Mutations at the interface between a nanobody and a winged helix-turn-helix regulator

The starting design was a 123-residue nanobody that lay across helices, strands and loops of its target, a winged helix-turn-helix transcriptional regulator from Alphaproteobacteria (possibly one domain of it).

Target sequence: MTPKGVKAAEIASRIVAAVPDEKEFALLRKSWTVPILALTATPQRFSGIRSDLTTITDRALSASLVRLEEREWIKRDINMSERQPFPTYCAANTGIQINHAIDLRA

Starting nanobody: QVQLQESGGGLVQAGGSLRLSCAASGQTFRIVVMGWFRQAPGKEREFVALIDLVLDTPYYADSVQGRFTISRDNAETTVYLQMNSLKPEDTAVYYCAAEDSYSYSRSGRYDYWGQGTQVTVSS

Computed backbone of the complex, before any changes:
Amino acid sequence: MTPKGVKAAEIASRIVAAVPDEKEFALLRKSWTVPILALTATPQRFSGIRSDLTTITDRALSASLVRLEEREWIKRDINMSERQPFPTYCAANTGIQINHAIDLRA
Amino acid sequence: QVQLQESGGGLVQAGGSLRLSCAASGQTFRIVVMGWFRQAPGKEREFVALIDLVLDTPYYADSVQGRFTISRDNAETTVYLQMNSLKPEDTAVYYCAAEDSYSYSRSGRYDYWGQGTQVTVSS
């Protein structure tokens, strides 16, 4: 019995169920998609995501956010703090489903 | 390091227009957001407009929506604020601000600020 193998299969199955379209599955396979979605269960600044994914480049993060936003797997909102509004990124739609699948891995 | 320099301020009559510029220099490839804030005498600094350089998307304060337009120069890290239909209430020092991609702050603070440019709208 391999609890690690069973757990990985469960997570993969939940992720596949969350992504109903084969075309969308290509985005899931991009190397930074899952890490970014895992970090954006709550709204995050660009610089926060970059800091938490220490090996990602600005170019890779920018390209990933553009692709994810185009598919509405993330949404960009403005944090309307009292003094200094700023953009944030947060998992949305299918991206929320994938995030939930990752979080149940424990 | 990044330095921001505003220009284009001045005196204009109500109903007039001005265009502000904010030129960034230094390690500008790290800039992911640029925006404009303003401070009138005796008032707190307030948000005017920002542009998310990653998604190329502008946002505006309600008080300027439809009158002001933020844009950028694709060739240089320069952001513009086109201010139309100016009102005396728009009189303020206008500041440019920018977010560095390497910022560790989660408090919503911008990393770089210009020195400001005065806009005065007479009635």
């Amino acid at each position: 019995m391999t609890p690690k193998g069973v757990k990985a299969a469960e997570i993969a199955s939940r992720i596949v169920a969350a992504v109903p379209d084969e075309k969308e599955f290509a985005l899931l396979r991009k190397s930074w998609t899952v890490p970014i979605l895992a970090l954006t269960a709550t709204p995050q600044r660009f610089s926060g995501i970059r800091s938490d994914l220490t090996t990602i480049t600005d170019r890779a993060l920018s390209a990933s956010l553009v692709r994810l936003e185009e598919r509405e797997w993330i949404k960009r909102d403005i944090n309307m703090s009292e003094r200094q509004p700023f953009p944030t990124y947060c998992a949305a739609n299918t991206g929320i489903q994938i995030n939930h699948a990752i979080d149940l891995r424990a | 390091q990044v330095q921001l320099q505003e220009s284009g301020g001045g005196l204009v009559q109500a109903g007039g227009s001005l265009r502000l510029s904010c030129a960034a220099s230094g390690q500008t490839f790290r800039i992911v957001v640029m925006g404009w804030f303003r401070q009138a005498p005796g008032k707190e600094r307030e948000f005017v407009a920002l542009i998310d350089l990653v998604l190329d998307t502008p946002y505006y304060a309600d008080s300027v929506q439809g009158r002001f337009t933020i844009s950028r120069d694709n060739a240089e890290t320069t952001v513009y604020l086109q201010m139309n239909s100016l009102k005396p209430e728009d009189t303020a020092v206008y500041y440019c601000a920018a977010e560095d991609s390497y910022s560790y702050s989660r408090s919503g603070r911008y990393d770089y600020w210009g020195q400001g440019t005065q806009v005065t709208v007479s009635s």

Residues are numbered sequentially along each chain, without an antibody scheme. The nanobody's CDR2 covered the target's Phe46, Leu65, Arg76 and Tyr89, while CDR3 reached target Arg45, Arg50 and Asp58. Both CDR3 and the framework met the target loop from Gln84 to Pro87.

All structures and outcomes here were computed, and no affinity was measured. Each candidate carried mutations in the nanobody and was compared with the incumbent, the best design up to that point.

The first candidate combined Tyr104→Trp, Gly108→Glu and Arg109→Tyr in CDR3, for a large predicted gain. Trp104 rested on target Ser51 as the tyrosine had, and Glu108 added a hydrogen bond to target Gln84. Tyr109 kept the backbone hydrogen bond to target Arg45, added one to Gln84, and packed against both residues, Glu82 and Phe86. This broader coverage plausibly helped, although no mutation was isolated. All three were carried forward.

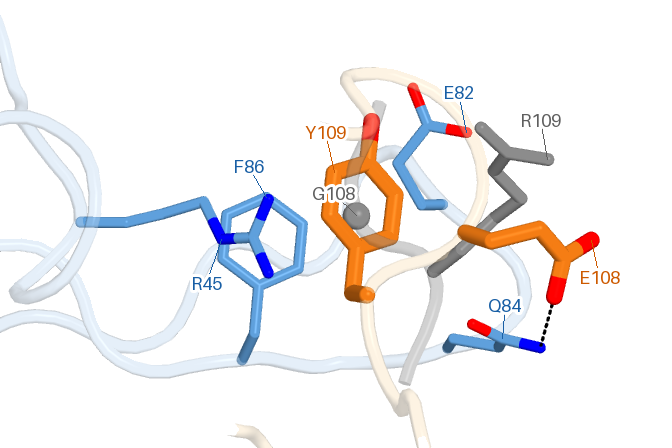
Arg109→Tyr and Gly108→Glu beside target Arg45, Glu82, Gln84 and Phe86, with old side chains gray, new ones orange and target residues blue. In every panel, a dashed line is a polar contact in that particular model; the discussion ignores those that don't recur across predictions.

Asp52→Val, Val54→Thr and Tyr109→Phe were predicted to be strongly deleterious. No reliable binding mode emerged. The nanobody's Asp52 had formed a salt bridge with target Arg76 and a hydrogen bond with Tyr89, neither of which valine can supply. Threonine also brought a hydroxyl to a largely nonpolar contact, and phenylalanine removed the hydroxyl of Tyr109.

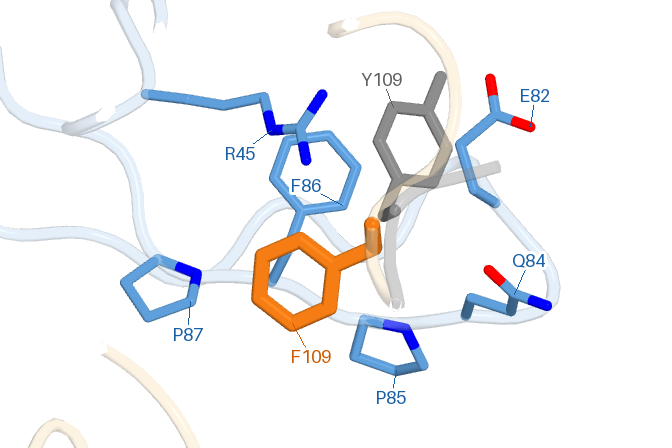
Tyr109→Phe, overlaid on the incumbent's pose, near target Arg45, Glu82, Gln84 and Phe86.

Phe29→Tyr, Leu55→Trp and Tyr110→Trp gave a large predicted loss. The complex could not be modelled with confidence. Leu55 had fitted among target Val66, Glu69, Arg76 and Tyr89, and Tyr110 had hydrogen-bonded to the backbone of target Pro85. Tryptophan may have suited neither site.

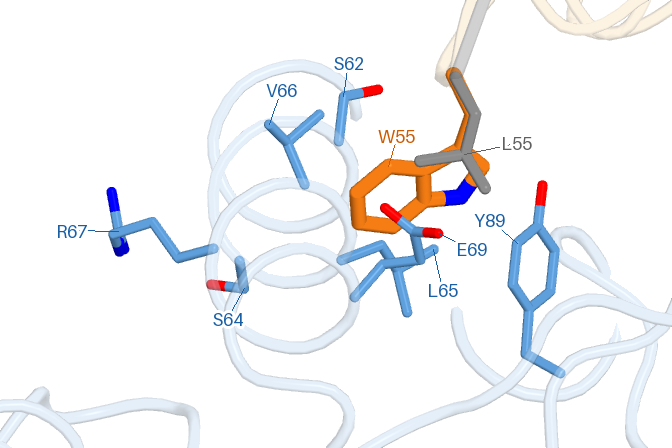
Leu55→Trp, overlaid on the incumbent's pose, near target Val66, Glu69 and Tyr89.

Val32→Phe, Ser103→Leu and Ser105→Trp were predicted to be highly deleterious. Val32 in CDR1 had touched target Phe46, and both serines had hydrogen-bonded to target Arg45, Ser105 through a backbone contact. Each replacement was bulkier, so crowding may explain why no dependable pose was found.

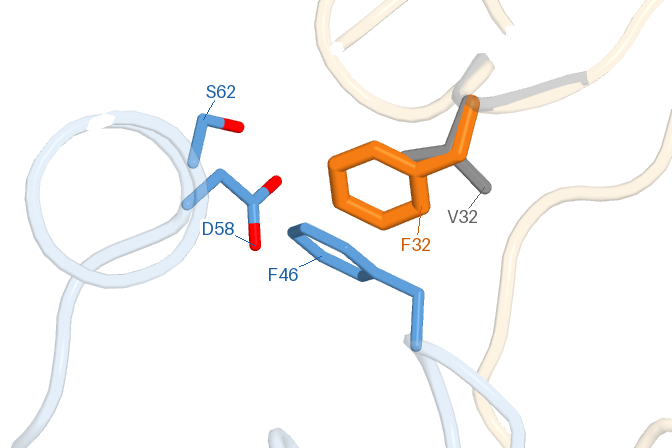
Val32→Phe, overlaid on the incumbent's pose, near target Phe46, Asp58 and Ser62.

Val54→Ile, Pro58→Leu and Tyr110→Gly brought a large predicted loss. The nanobody's placement became uncertain. Glycine removed the ring that had lain against target Gln84, a plausible cause, although isoleucine also added bulk beside target Phe46, Ser62 and Leu65.

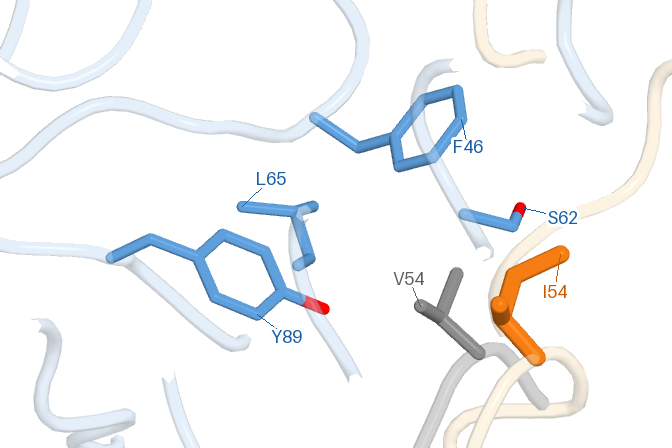
Val54→Ile, overlaid on the incumbent's pose, near target Phe46, Ser62 and Leu65.

With Phe29→Tyr, Leu50→Ala and Pro58→Leu, the predicted loss was large. None of the new residues consistently touched the target. Phe29 and Pro58 had been peripheral, but Leu50 in CDR2 had packed against target Ile78, Pro85 and Pro87, so alanine probably left a nonpolar gap. The nanobody's Phe47 gained contact with target Ile78 and Met80, while its Glu44 lost a salt bridge to target Arg83.

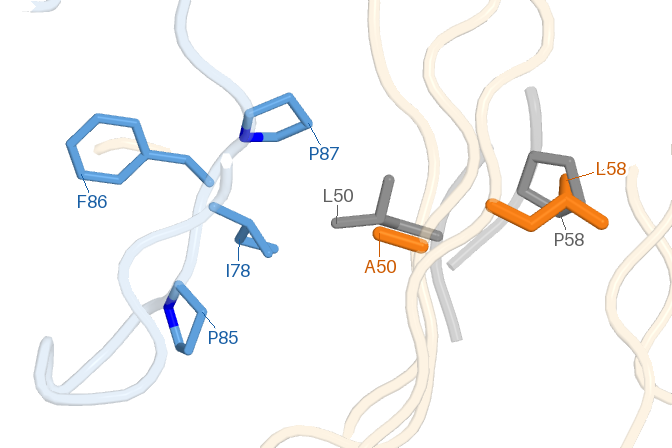
Leu50→Ala and Pro58→Leu with target Ile78, Pro85, Phe86 and Pro87.

Glu99→Asp, Ser101→Asp and Ser105→Leu were predicted to be severely deleterious. No convincing complex was obtained. Ser101 had hydrogen-bonded to target Asp58, and an aspartate there would probably face repulsion between like charges. The side chain that had paired with target Arg45 was also shortened.

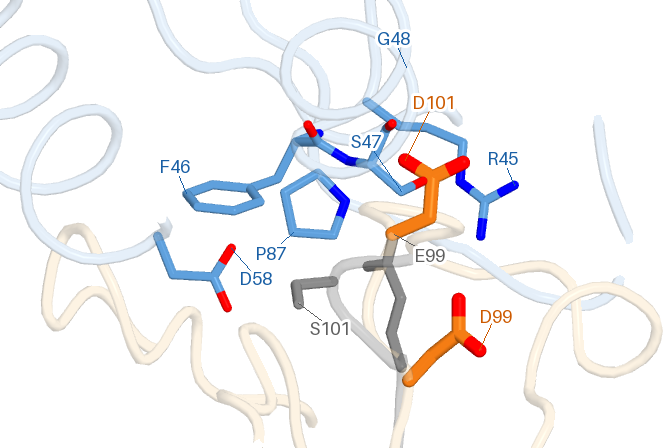
Ser101→Asp and Glu99→Asp, overlaid on the incumbent's pose, near target Arg45, Phe46 and Asp58.

Val32→Phe, Glu99→Tyr and Tyr109→Leu produced a large predicted loss. The pose was unresolved. Larger rings may have crowded target Phe46 and Arg45, while leucine may have covered the target's Glu82, Gln84 and Phe86 less well than tyrosine.

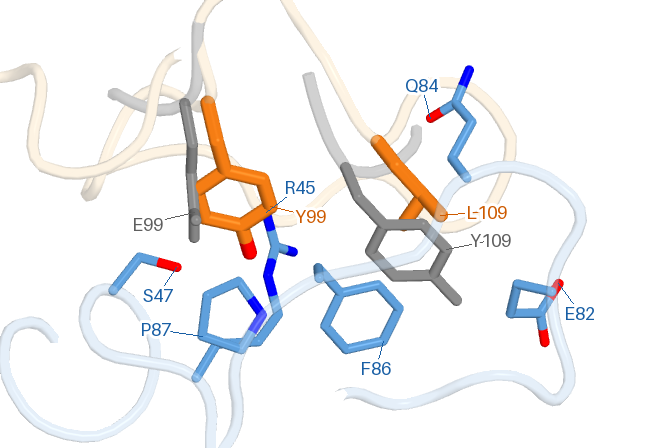
Tyr109→Leu and Glu99→Tyr, overlaid on the incumbent's pose, near target Arg45, Gln84 and Phe86.

Tyr59→Ala and Glu99→Ile were predicted to be beneficial. Ala59 in CDR2 still touched target Ile78 but no longer Met80, which the nanobody's Phe47 now reached. Ile99 gave up the salt bridge to target Arg45 and only grazed that residue and Phe86, while Tyr110 gained a backbone hydrogen bond to target Gln84. These contacts did not clearly explain the gain, but the salt bridge appeared dispensable. This candidate became the incumbent.

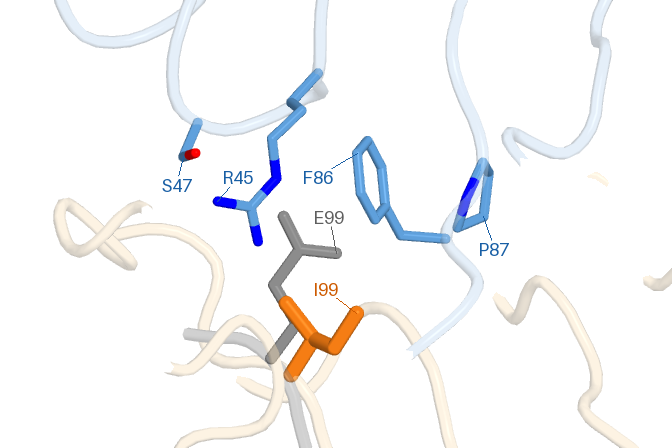
Glu99→Ile beside target Arg45, Ser47, Phe86 and Pro87.

Ala59→Met, Ser103→Gln and Tyr109→Ser led to a large predicted loss. No pose could be trusted. Serine lacked the ring that had spread over the target loop, and glutamine may have been too long to reproduce Ser103's bonding beside target Arg45 and Ser47.

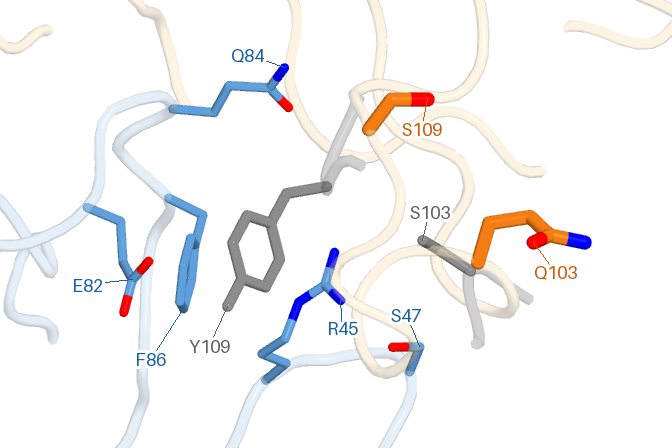
Tyr109→Ser and Ser103→Gln, overlaid on the incumbent's pose, near target Arg45, Ser47 and Gln84.

Ser103→Ala, Tyr109→Gly and Tyr110→Arg were predicted to be strongly deleterious. This set removed the hydroxyl near target Arg45 and both rings on target Gln84. Any of these changes might account for the absence of a credible complex.

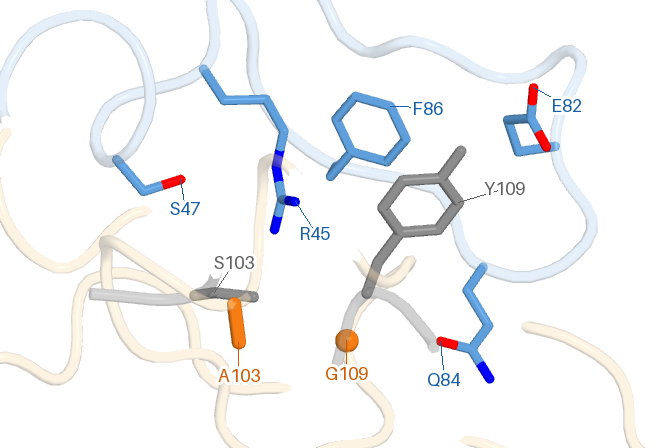
Tyr109→Gly and Ser103→Ala, overlaid on the incumbent's pose, near target Arg45, Gln84 and Phe86.

Phe29→Gln and Leu55→Tyr caused a large predicted loss. The nanobody adopted a different pose, in which Gln29 made no lasting contact. Tyr55 hydrogen-bonded to target Glu69 and the Arg76 backbone but lacked leucine's packing against Val66 and Tyr89. As with tryptophan, the ring may have been too large for the original site.

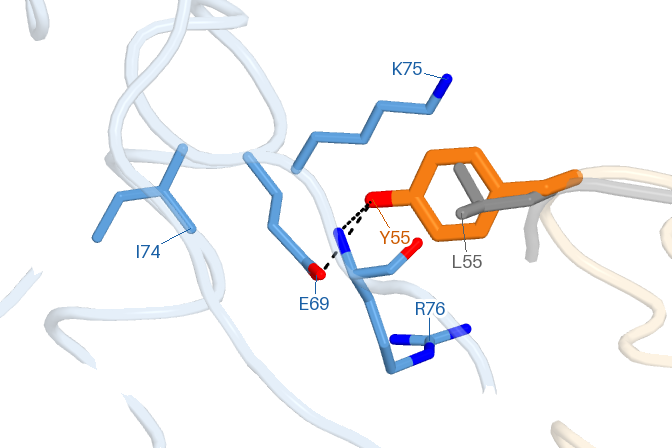
Leu55→Tyr near target Glu69 and Arg76, with the old nanobody overlaid on the new pose.

Val54→Pro, Ile99→Leu and Glu108→Lys were predicted to be neutral. Pro54 kept contact with target Phe46 and Ser62 but lost Leu65, which the nanobody's Leu55 picked up. Leu99 packed against target Phe86, and Lys108 exchanged the hydrogen bond to target Gln84 for a salt bridge with Glu82. The changes may have offset one another, and the incumbent was retained.

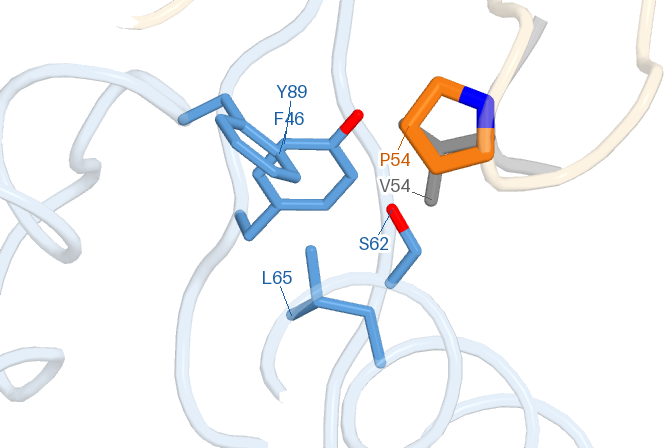
Val54→Pro beside target Phe46, Ser62, Leu65 and Tyr89.

For Thr57→Tyr, Ile99→Val and Tyr110→Leu, the prediction was a large loss. The binding mode was undetermined. Thr57 had hydrogen-bonded to target Arg76, which a much longer residue might not manage, and leucine had no hydroxyl to offer the backbone of target Pro85.

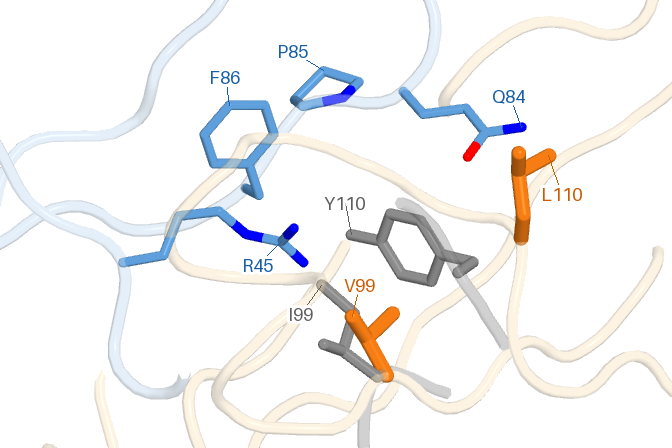
Tyr110→Leu and Ile99→Val, overlaid on the incumbent's pose, near target Gln84, Pro85 and Phe86.

Asp52→Phe and Tyr109→Leu were predicted to be highly deleterious. Phenylalanine could not make the aspartate's polar bonds to target Arg76 and Tyr89, and leucine again replaced the ring over the target loop. Either might explain the lack of a well-defined pose.

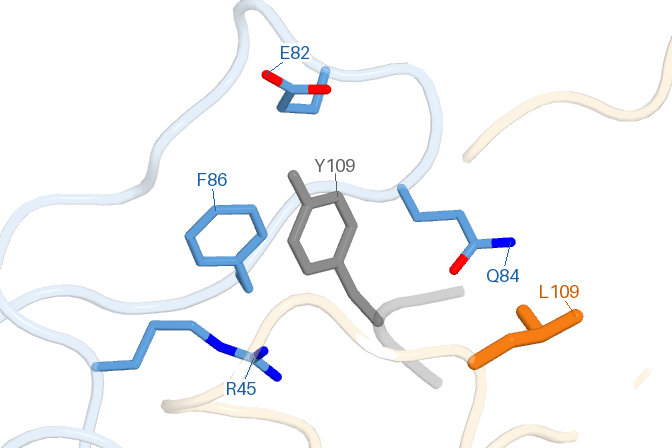
Tyr109→Leu, overlaid on the incumbent's pose, near target Arg45, Glu82, Gln84 and Phe86.

Ala59→Ser, Ser103→Asp and Tyr109→Glu resulted in a large predicted loss. The nanobody could not be placed reliably. Both new acids lay near target Arg45, but Glu109 sacrificed aromatic packing and may have been repelled by target Glu82.

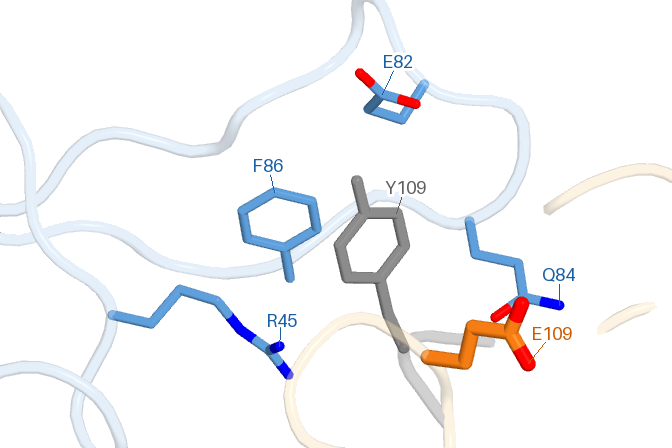
Tyr109→Glu, overlaid on the incumbent's pose, near target Arg45, Glu82, Gln84 and Phe86.

Val54→Phe, Ser101→His and Ser103→Asn were predicted to be severely deleterious. No clear complex formed in the model. Val54 and Ser101 had both touched target Phe46, where rings may have been too bulky, and asparagine enlarged the residue beside target Arg45 and Ser47.

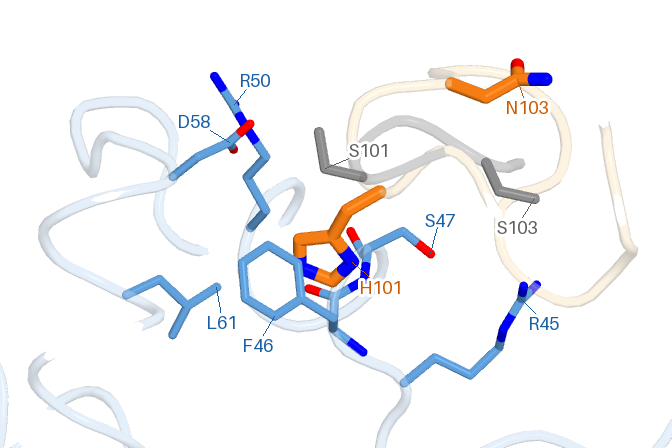
Ser101→His and Ser103→Asn, overlaid on the incumbent's pose, near target Arg45, Phe46 and Asp58.

Arg30→Pro, Tyr102→Asn and Trp104→Asp yielded a predicted gain. Pro30 in CDR1 packed against target Asp58, which arginine had only brushed. Asn102 kept the hydrogen bond to target Arg50, and the nanobody's Phe29 took over the packing there. Asp104 traded contact with target Ser51 for a backbone hydrogen bond to Arg45. A closer fit may have outweighed the loss of the nanobody's Asp52 salt bridge and Glu108 hydrogen bond. These mutations joined the incumbent.

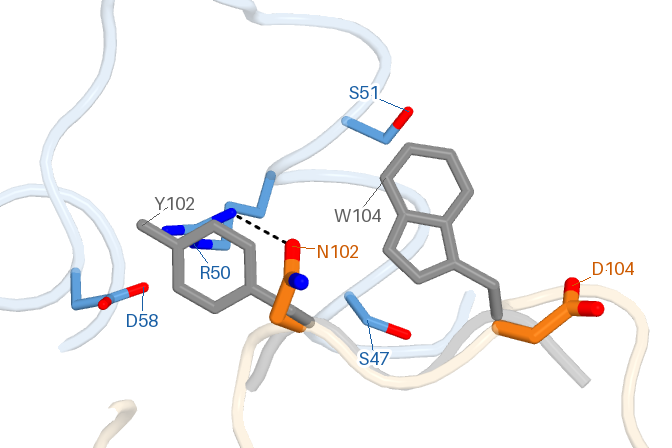
Tyr102→Asn and Trp104→Asp beside target Ser47, Arg50, Ser51 and Asp58.

Val54→His and Ser107→Gln gave a large predicted loss. Gln107 preserved the backbone hydrogen bond to target Arg45, but His54 lost valine's contact with target Leu65. Thr57 also lost its hydrogen bond to target Arg76, and Tyr109 its packing on target Gln84. The larger, more polar histidine may have unsettled the interface.

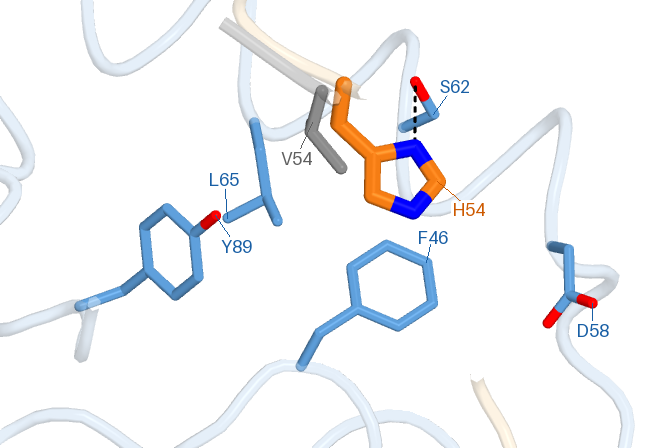
Val54→His beside target Phe46, Ser62, Leu65 and Tyr89.

The best design overall therefore carried Arg30→Pro, Tyr59→Ala, Glu99→Ile, Tyr102→Asn, Tyr104→Asp, Gly108→Glu and Arg109→Tyr. It represented a large predicted gain over the start, and its interface was modelled with confidence.

Final nanobody: QVQLQESGGGLVQAGGSLRLSCAASGQTFPIVVMGWFRQAPGKEREFVALIDLVLDTPAYADSVQGRFTISRDNAETTVYLQMNSLKPEDTAVYYCAAIDSNSDSRSEYYDYWGQGTQVTVSS

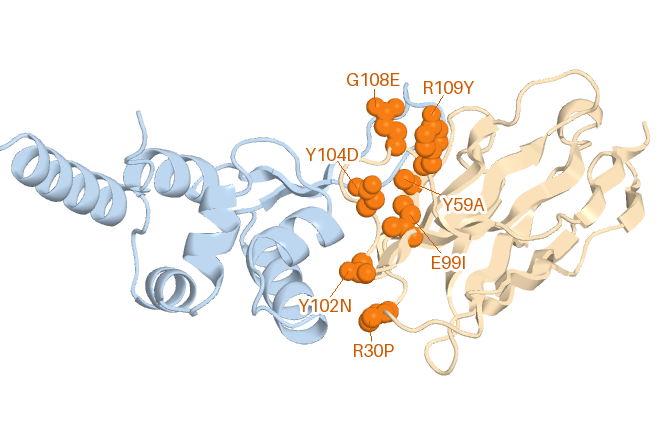
The final complex, with the target pale blue, the nanobody pale orange and side chains that differ from the start as orange spheres.

Because mutations always came in groups, preferences at single positions remain inferences. In the nanobody's CDR2, the predictions favored compact nonpolar side chains: Leu50 on target Ile78 and Pro87, Val54 on Phe46 and Leu65, and Leu55 between Val66 and Tyr89. Alongside these they favored the short polar Asp52 and Thr57, facing target Tyr89 and Arg76.

In CDR3, they favored serines at 101 and 103 to hydrogen-bond with target Asp58, Arg45 and Ser47, a hydrogen-bonding residue at 102 for target Arg50, and isoleucine or perhaps leucine at 99 against target Phe86. Tyrosines at 109 and 110 covered target Gln84, supported by framework Phe37 and Trp113, and every candidate that replaced either tyrosine was a predicted loss. The predictions argued against added bulk around target Phe46, aromatic rings at nanobody position 55, and acids at 101 or 109, near target Asp58 and Glu82. Overall, they favored close packing and hydrogen bonds over the preservation of salt bridges.